Our target is 3-phospho-D-glycerate guanylyltransferase from an unclassified Mesorhizobium.

Target sequence: MTRAARLPVSGAWALVPVKPFGLAKSRLGALLSAAERNVLAQAMLKDVMEALWQAHGLNGVLVVTSDPEAQSIARSFGAKVLNDPLDTGTNTAVELGLRYLAKAGASRALVVPGDIPFIVADEIEAALFAMDWNPVVLAPARRDGGTNLLGLRGPDVITPAFGPDSFARHLAAAKLLGLEPAILQLSGASNDIDVPGDLMTGKLAGGPARRTRALLARITDLKMRASTQNTLELSRL

Starting nanobody, numbered sequentially along the chain: QVQLVESGGGLVQAGGSLRLSCAASGSTSNILSRGWYRQAPGKQRELVAAISRFGYTHYADSVKGRFTLSRDNAKNTVYLQMNSLKPEDTAVYYCNVKGGREYWGQGTQVTVSS

Computed backbone of the complex, before any changes:
């Protein structure tokens, strides 16, 4: 068949690995309670799922998680859920999902972490567009040298290696196969909430990630009120 | 349904320029990408340039630096500016639109003489 453009755009799935919410964002533990981190992780996943729902060009979304609440959230957005019974980390969840998608006949997989709430539908579509022409598509994180999107034409073309400095590892893996990755600079997708300084993002009105922004604004406001009351109490002594 | 109206093809001497245009009308809200393909006699149809609905572009290596894809969203029109044309650019150029369905123009002949 000489209409090759039809084949590259079909069978695309997003793959969302989600860690148990109770283990999420541990680096924020000095500033946020376990309950606050849990609801933050839920809000972030909902914002990612909404962006995926709004994007065109996906045949489906696969969420890989052991967390029952993450499974419930995923199903409420119409996503397919794959249980991760070993729950040994992000990379094993991604590998499990990629193997599932490969066996199911998906032609393309876009790995989207569940904790990049500022991703928008047009960035998801940009990655899908790039995958028409590139077997490997990468979007770097703003800091830590990480990877916030990994697009694969052929879900098994490279082995995932997420984590700090993962952008260089994914780039190297593709180049070892003779593939030149497309690199996308995505402003929304590059922004993580991972360290205490990221909590100030909730003060910005409007924009993507409405659930995450609203929650961060509320948490920050409550902590400011508590700090002010403590200061007033101490000044009376 | 999407209708595509192409224009701008023709005969030009090597080193010359042409500007192709493709206006889309009808049910255009689901268009995800637009572009140009070309087919020389005896060869497979190949991508020339494509643009996503949010402005991300891709060019074939053989045309990078010489061809520029642009769009006018108000007119639902994409343009292909072809500079420094070579005889090997001779082909039928097809406008392409992808969305829920794929649509093709009828094609316009570009002939580059030496």

Every structure and outcome here is a computational prediction, and none comes from an assay.

## Mutant 1: position 58

We begin with His58→Lys in the binder's CDR2, and it is predicted to underperform the starting design, our first baseline. The histidine rests against the target's Phe129 and Trp133, whereas the lysine mutant cannot be placed with confidence. A flat ring probably suits these aromatic neighbours better than a flexible, charged chain. We keep His58.

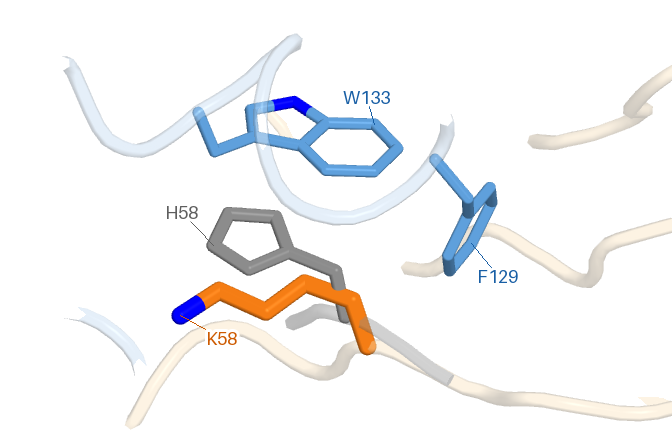
His58→Lys beside target Phe129 and Trp133, with the old side chain gray, the new one orange and target residues blue. Dashes in these pictures mark polar contacts in a single prediction; the description keeps to bonds found in a majority of the models.

## Mutant 2: position 51

With Ile51→Lys, also in CDR2, predicted affinity is severely compromised. The isoleucine only grazes target Phe129, yet without it no reliable pose emerges. So small a contact hardly explains the loss; perhaps Ile51 supports the nanobody's own fold. It stays.

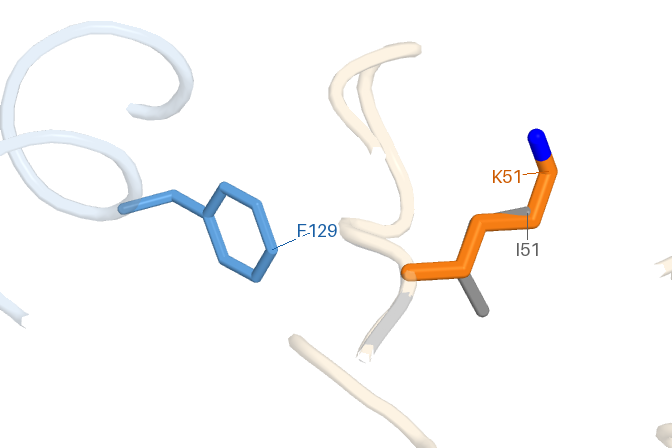
Ile51→Lys near target Phe129, with the mutant laid onto the earlier pose.

## Mutant 3: positions 34 and 100

This mutant pairs Arg34→Met in CDR1 with Gly100→Arg in CDR3, and is predicted to bind more tightly than the baseline. Position 34 has no lasting target contact before or after. Arg100 brushes the target's Leu7 and Pro8, where glycine had no steady partner, and the pose shifts. We cannot credit either mutation alone, and both go forward.

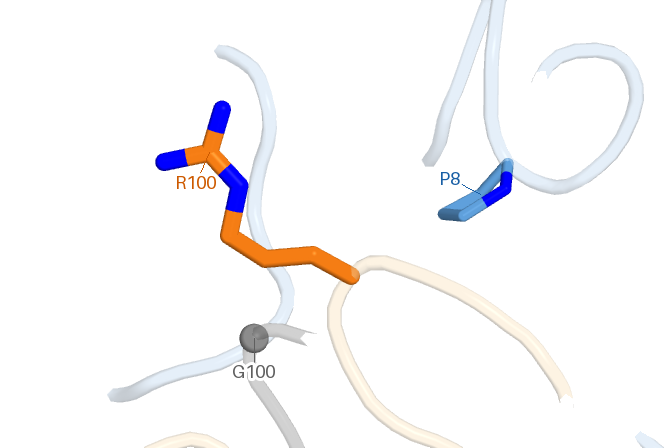
Gly100→Arg beside target Pro8.

## Mutant 4: position 100

Next comes Arg100→Gln, which in the prediction performs like the baseline. The light touches on target Leu7 and Pro8 disappear, suggesting that they contribute little. Arg100 remains.

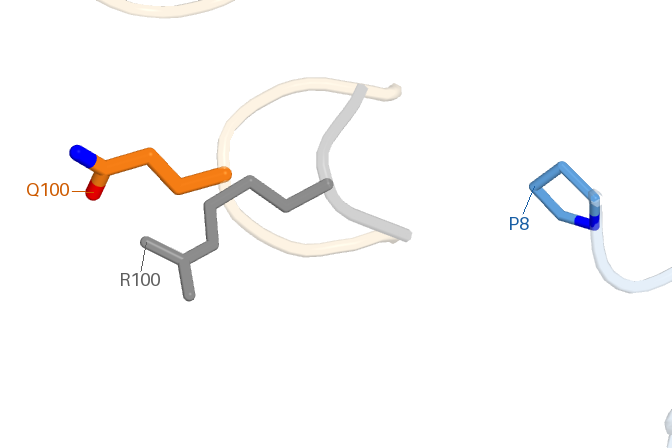
Arg100→Gln beside target Pro8.

## Mutant 5: position 99

For Gly99→Arg in CDR3, computed affinity is essentially unaltered. Glycine skims target Pro8, while arginine finds no steady partner. The pose shifts and binder Lys98 gains a salt bridge to target Asp132, but with no net benefit, so we keep Gly99.

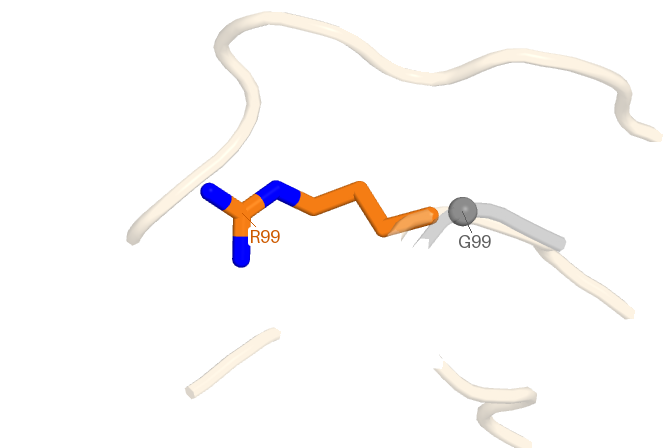
Gly99→Arg, with no target residue close enough to draw.

## Mutant 6: position 101

The Arg101→His mutant is expected to bind about as tightly as the baseline. This CDR3 residue loses its faint contact with target Leu7, and the pose moves. Again, that stretch of the target seems to matter little. Arg101 stays.

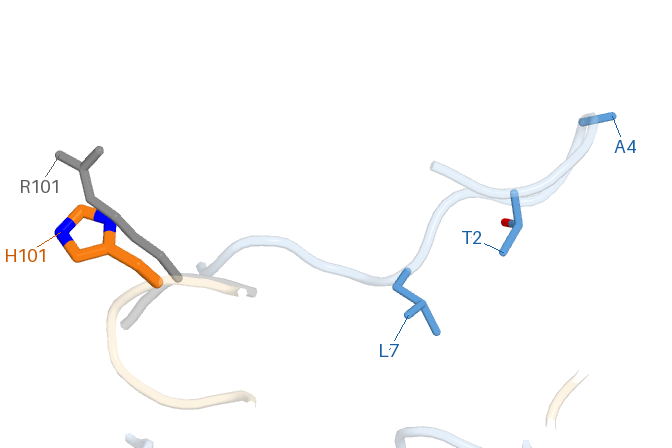
Arg101→His with target Thr2, Ala4 and Leu7.

## Mutant 7: position 54

Back in CDR2, Phe54→Ile is predicted to outperform the baseline. Phenylalanine lies against the target's Asp122 and Glu125; isoleucine keeps only Asp122. Next door, binder Arg53 gives up its hydrogen bond and packing with target His56 and gains a salt bridge to Asp122. The smaller, branched side chain may let the loop settle better against this acidic helix. Ile54 goes forward.

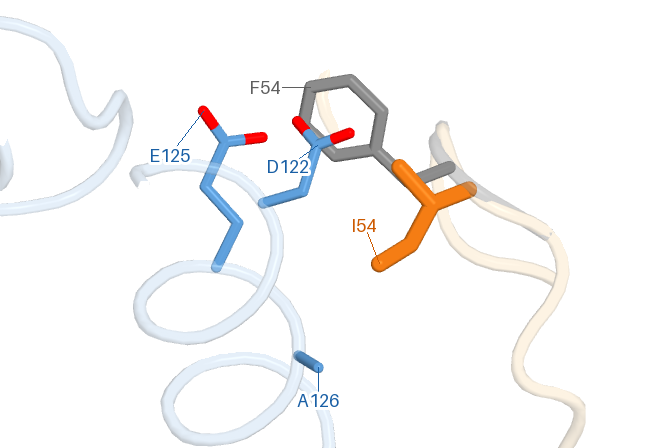
Phe54→Ile with target Asp122, Glu125 and Ala126.

## Mutant 8: position 32

With Leu32→Ser in CDR1, modelled affinity improves. Leucine leans on target His56, whereas serine sits against target Glu125, and the pose shifts. In the binder's CDR2, Ser52 moves from target Phe129 to Ala126, and Ile54 picks up Ala126 as Tyr56 leaves it. Binder Arg53 loses its salt bridge to Glu125 but now packs against Asp122. The gain may therefore come from reseating the whole loop. We adopt Ser32.

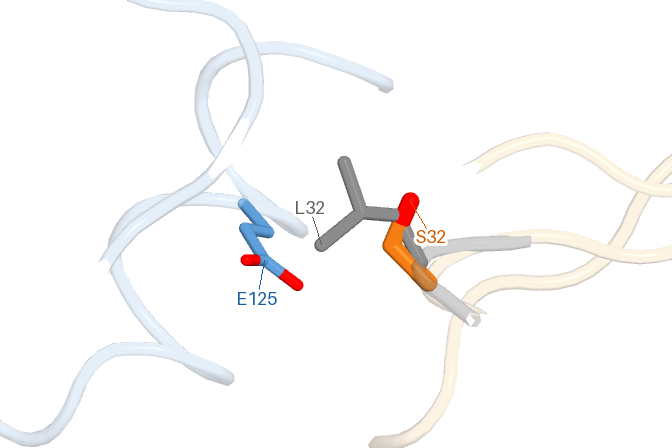
Leu32→Ser beside target Glu125, with the old binder laid onto the new pose.

## Mutant 9: positions 32, 33, 50 and 53

Now we combine Ser32→Pro and Ser33→Asn in CDR1 with Ala50→Thr and Arg53→Lys in CDR2, and predicted binding is far weaker than the baseline's. Pro32 scarcely reaches target Glu125. Lys53 still meets target Asp122, but without the salt bridge. Asn33 and Thr50 stay against target Phe129, while binder His58 loses that ring. Larger polar groups may crowd Phe129, though we cannot isolate a cause. None of these mutations is kept.

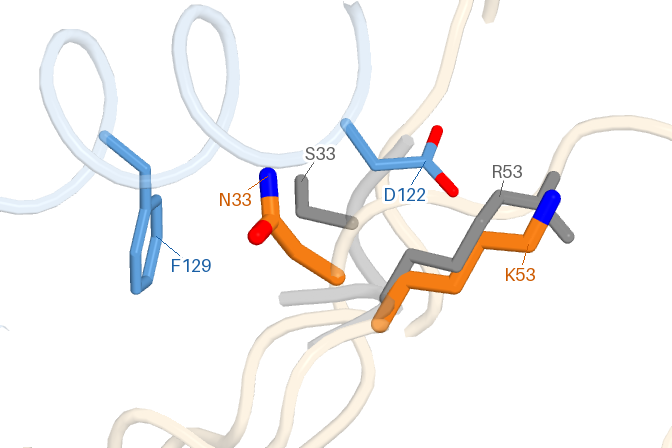
Arg53→Lys and Ser33→Asn with target Asp122 and Phe129.

## Mutant 10: positions 52 and 99

Given Ser52→Ile and Gly99→Phe, the binder is predicted to fall far short of the baseline. Ile52 keeps serine's contact with target Ala126 and adds Phe129. In CDR3, Phe99 loses glycine's slight touch on target His56, and Arg100, which in the baseline now rests on His56, loses that packing. Either bulky replacement could be responsible, and we drop both.

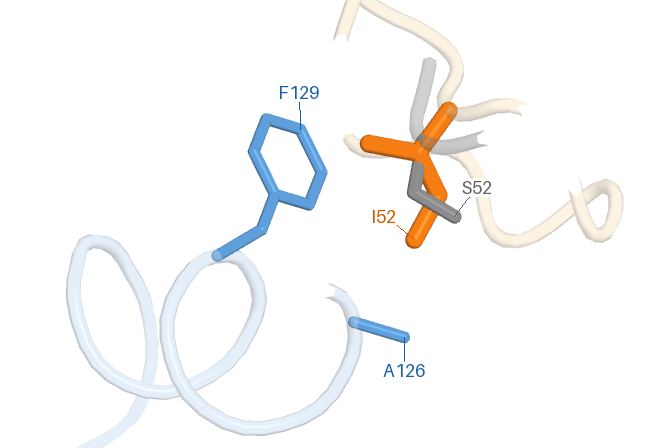
Ser52→Ile with target Ala126 and Phe129.

## Mutant 11: positions 54 and 99

For Ile54→Lys with Gly99→Trp, computed affinity drops sharply. Ile54 lies across the target's Asp122, Glu123 and Ala126; lysine keeps only Asp122, though it forms a salt bridge there. Trp99 has no stable contact, where glycine grazed target His56. The pose shifts, with binder Ser52 leaving target Ala126 for Phe129 and binder Tyr56 losing target Ala130. The new charge pair apparently cannot offset the other changes, and the baseline stands.

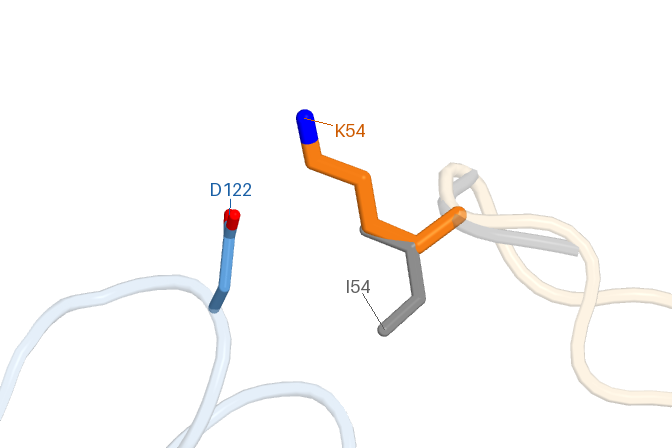
Ile54→Lys beside target Asp122, with the old binder laid onto the new pose.

## Mutant 12: position 54

The single mutant Ile54→His is expected to bind far less tightly than the baseline. In a different pose, histidine touches target Asp122 and Glu125 and hydrogen-bonds to the latter, but isoleucine's contacts with Glu123 and Ala126 are gone. Taken with phenylalanine and lysine, this suggests that a compact aliphatic shape matters more here than a polar bond. We keep Ile54.

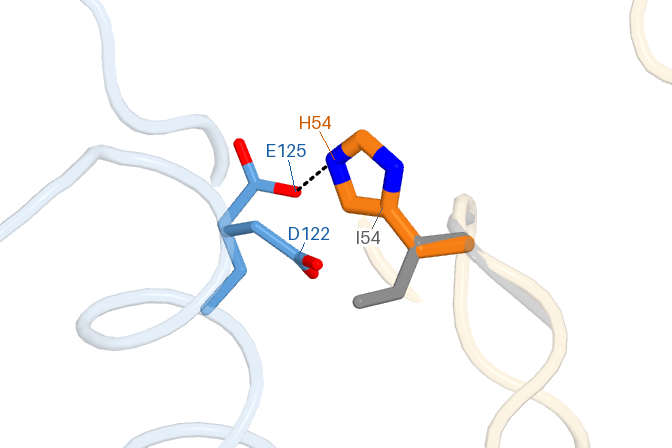
Ile54→His with target Asp122 and Glu125, with the old binder laid onto the new pose.

## Mutant 13: positions 32, 52, 53 and 100

With Ser32→Pro, Ser52→Thr, Arg53→Tyr and Arg100→Lys, the binder is predicted to beat the baseline. Pro32 holds the contact with target Glu125, and Lys100 the one with target His56. Thr52 spans target Ala126 and Phe129, where serine reached only Ala126. Tyr53 lies against target Asp122 without arginine's salt bridge, while binder Asn30 gains packing and a hydrogen bond there, perhaps compensating.

Notice that Pro32 and the loss of that bridge also occur in mutant 9, so neither seems to decide the outcome alone. All four mutations go forward as a group.

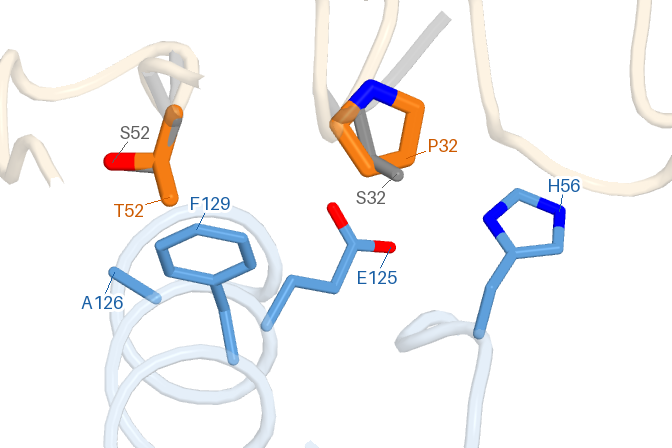
Ser52→Thr and Ser32→Pro with target His56, Glu125, Ala126 and Phe129, with the old binder laid onto the new pose.

## Mutant 14: positions 32, 50, 58 and 100

For Pro32→Trp, Ala50→Met, His58→Ile and Lys100→Leu, predicted affinity is badly compromised. In the baseline, these positions cover the target's Glu125, Phe129, Trp133 and His56. The mutant has no trustworthy pose, so there are no new contacts to read. Added bulk at 32 and 50 is a plausible cause, as is losing the His58 ring, which echoes mutant 1. We discard the set.

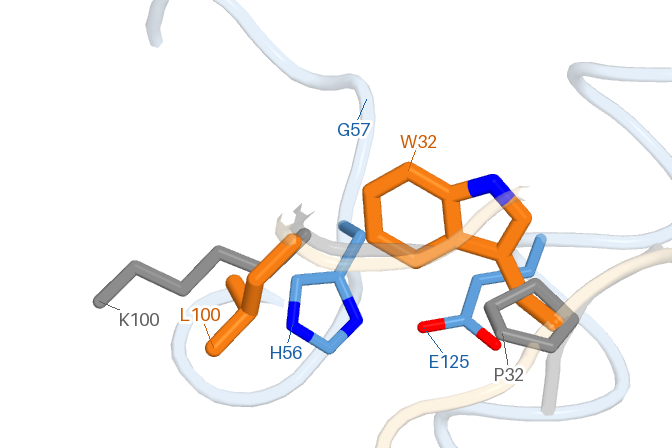
Pro32→Trp and Lys100→Leu with target His56, Gly57 and Glu125, with the mutant laid onto the earlier pose.

## What this target wants

The best design overall is mutant 13, with a confidently modelled interface and far better predicted binding than the start. It carries Leu32→Pro, Arg34→Met, Ser52→Thr, Arg53→Tyr, Phe54→Ile and Gly100→Lys.

Final sequence: QVQLVESGGGLVQAGGSLRLSCAASGSTSNIPSMGWYRQAPGKQRELVAAITYIGYTHYADSVKGRFTLSRDNAKNTVYLQMNSLKPEDTAVYYCNVKGKREYWGQGTQVTVSS

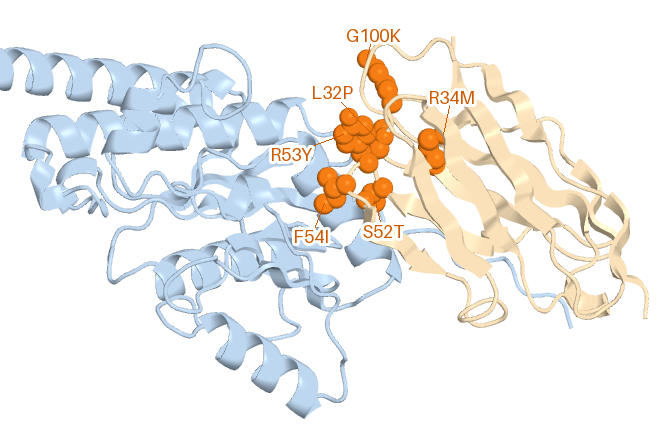
The final complex, with the target pale blue, the binder pale orange and side chains that differ from the start as orange spheres.

The predictions favor an interface carried mainly by CDR2, along the target helix from Asp122 to Trp133. At the acidic end, they favor a branched aliphatic residue at binder position 54, with Tyr53 and the hydrogen-bonding Asn30 beside it on target Asp122. A compact serine or proline at binder position 32 fits against target Glu125, and a small serine or threonine at 52 against target Ala126.

At the aromatic end, the favored design keeps a small Ala50 on target Phe129, the framework's hydrophobic Leu47 on target Trp133, and the His58 ring on both. Binder Tyr56 spreads over the target's Phe129, Ala130, Ala182 and Leu184 and hydrogen-bonds to Asn134. CDR3 adds a long, basic side chain at 100 against target His56.

The predictions argue against lysine at binder positions 51 and 58, and against either ring tried at 54. Extra bulk at 32, 33, 50, 52 or 99 deserves caution, though that evidence comes mostly from combined mutations, and Thr52 and Arg99 are tolerated. Above all, they appear to favor a close fit along this helix, since a new salt bridge or hydrogen bond does not reliably improve a design.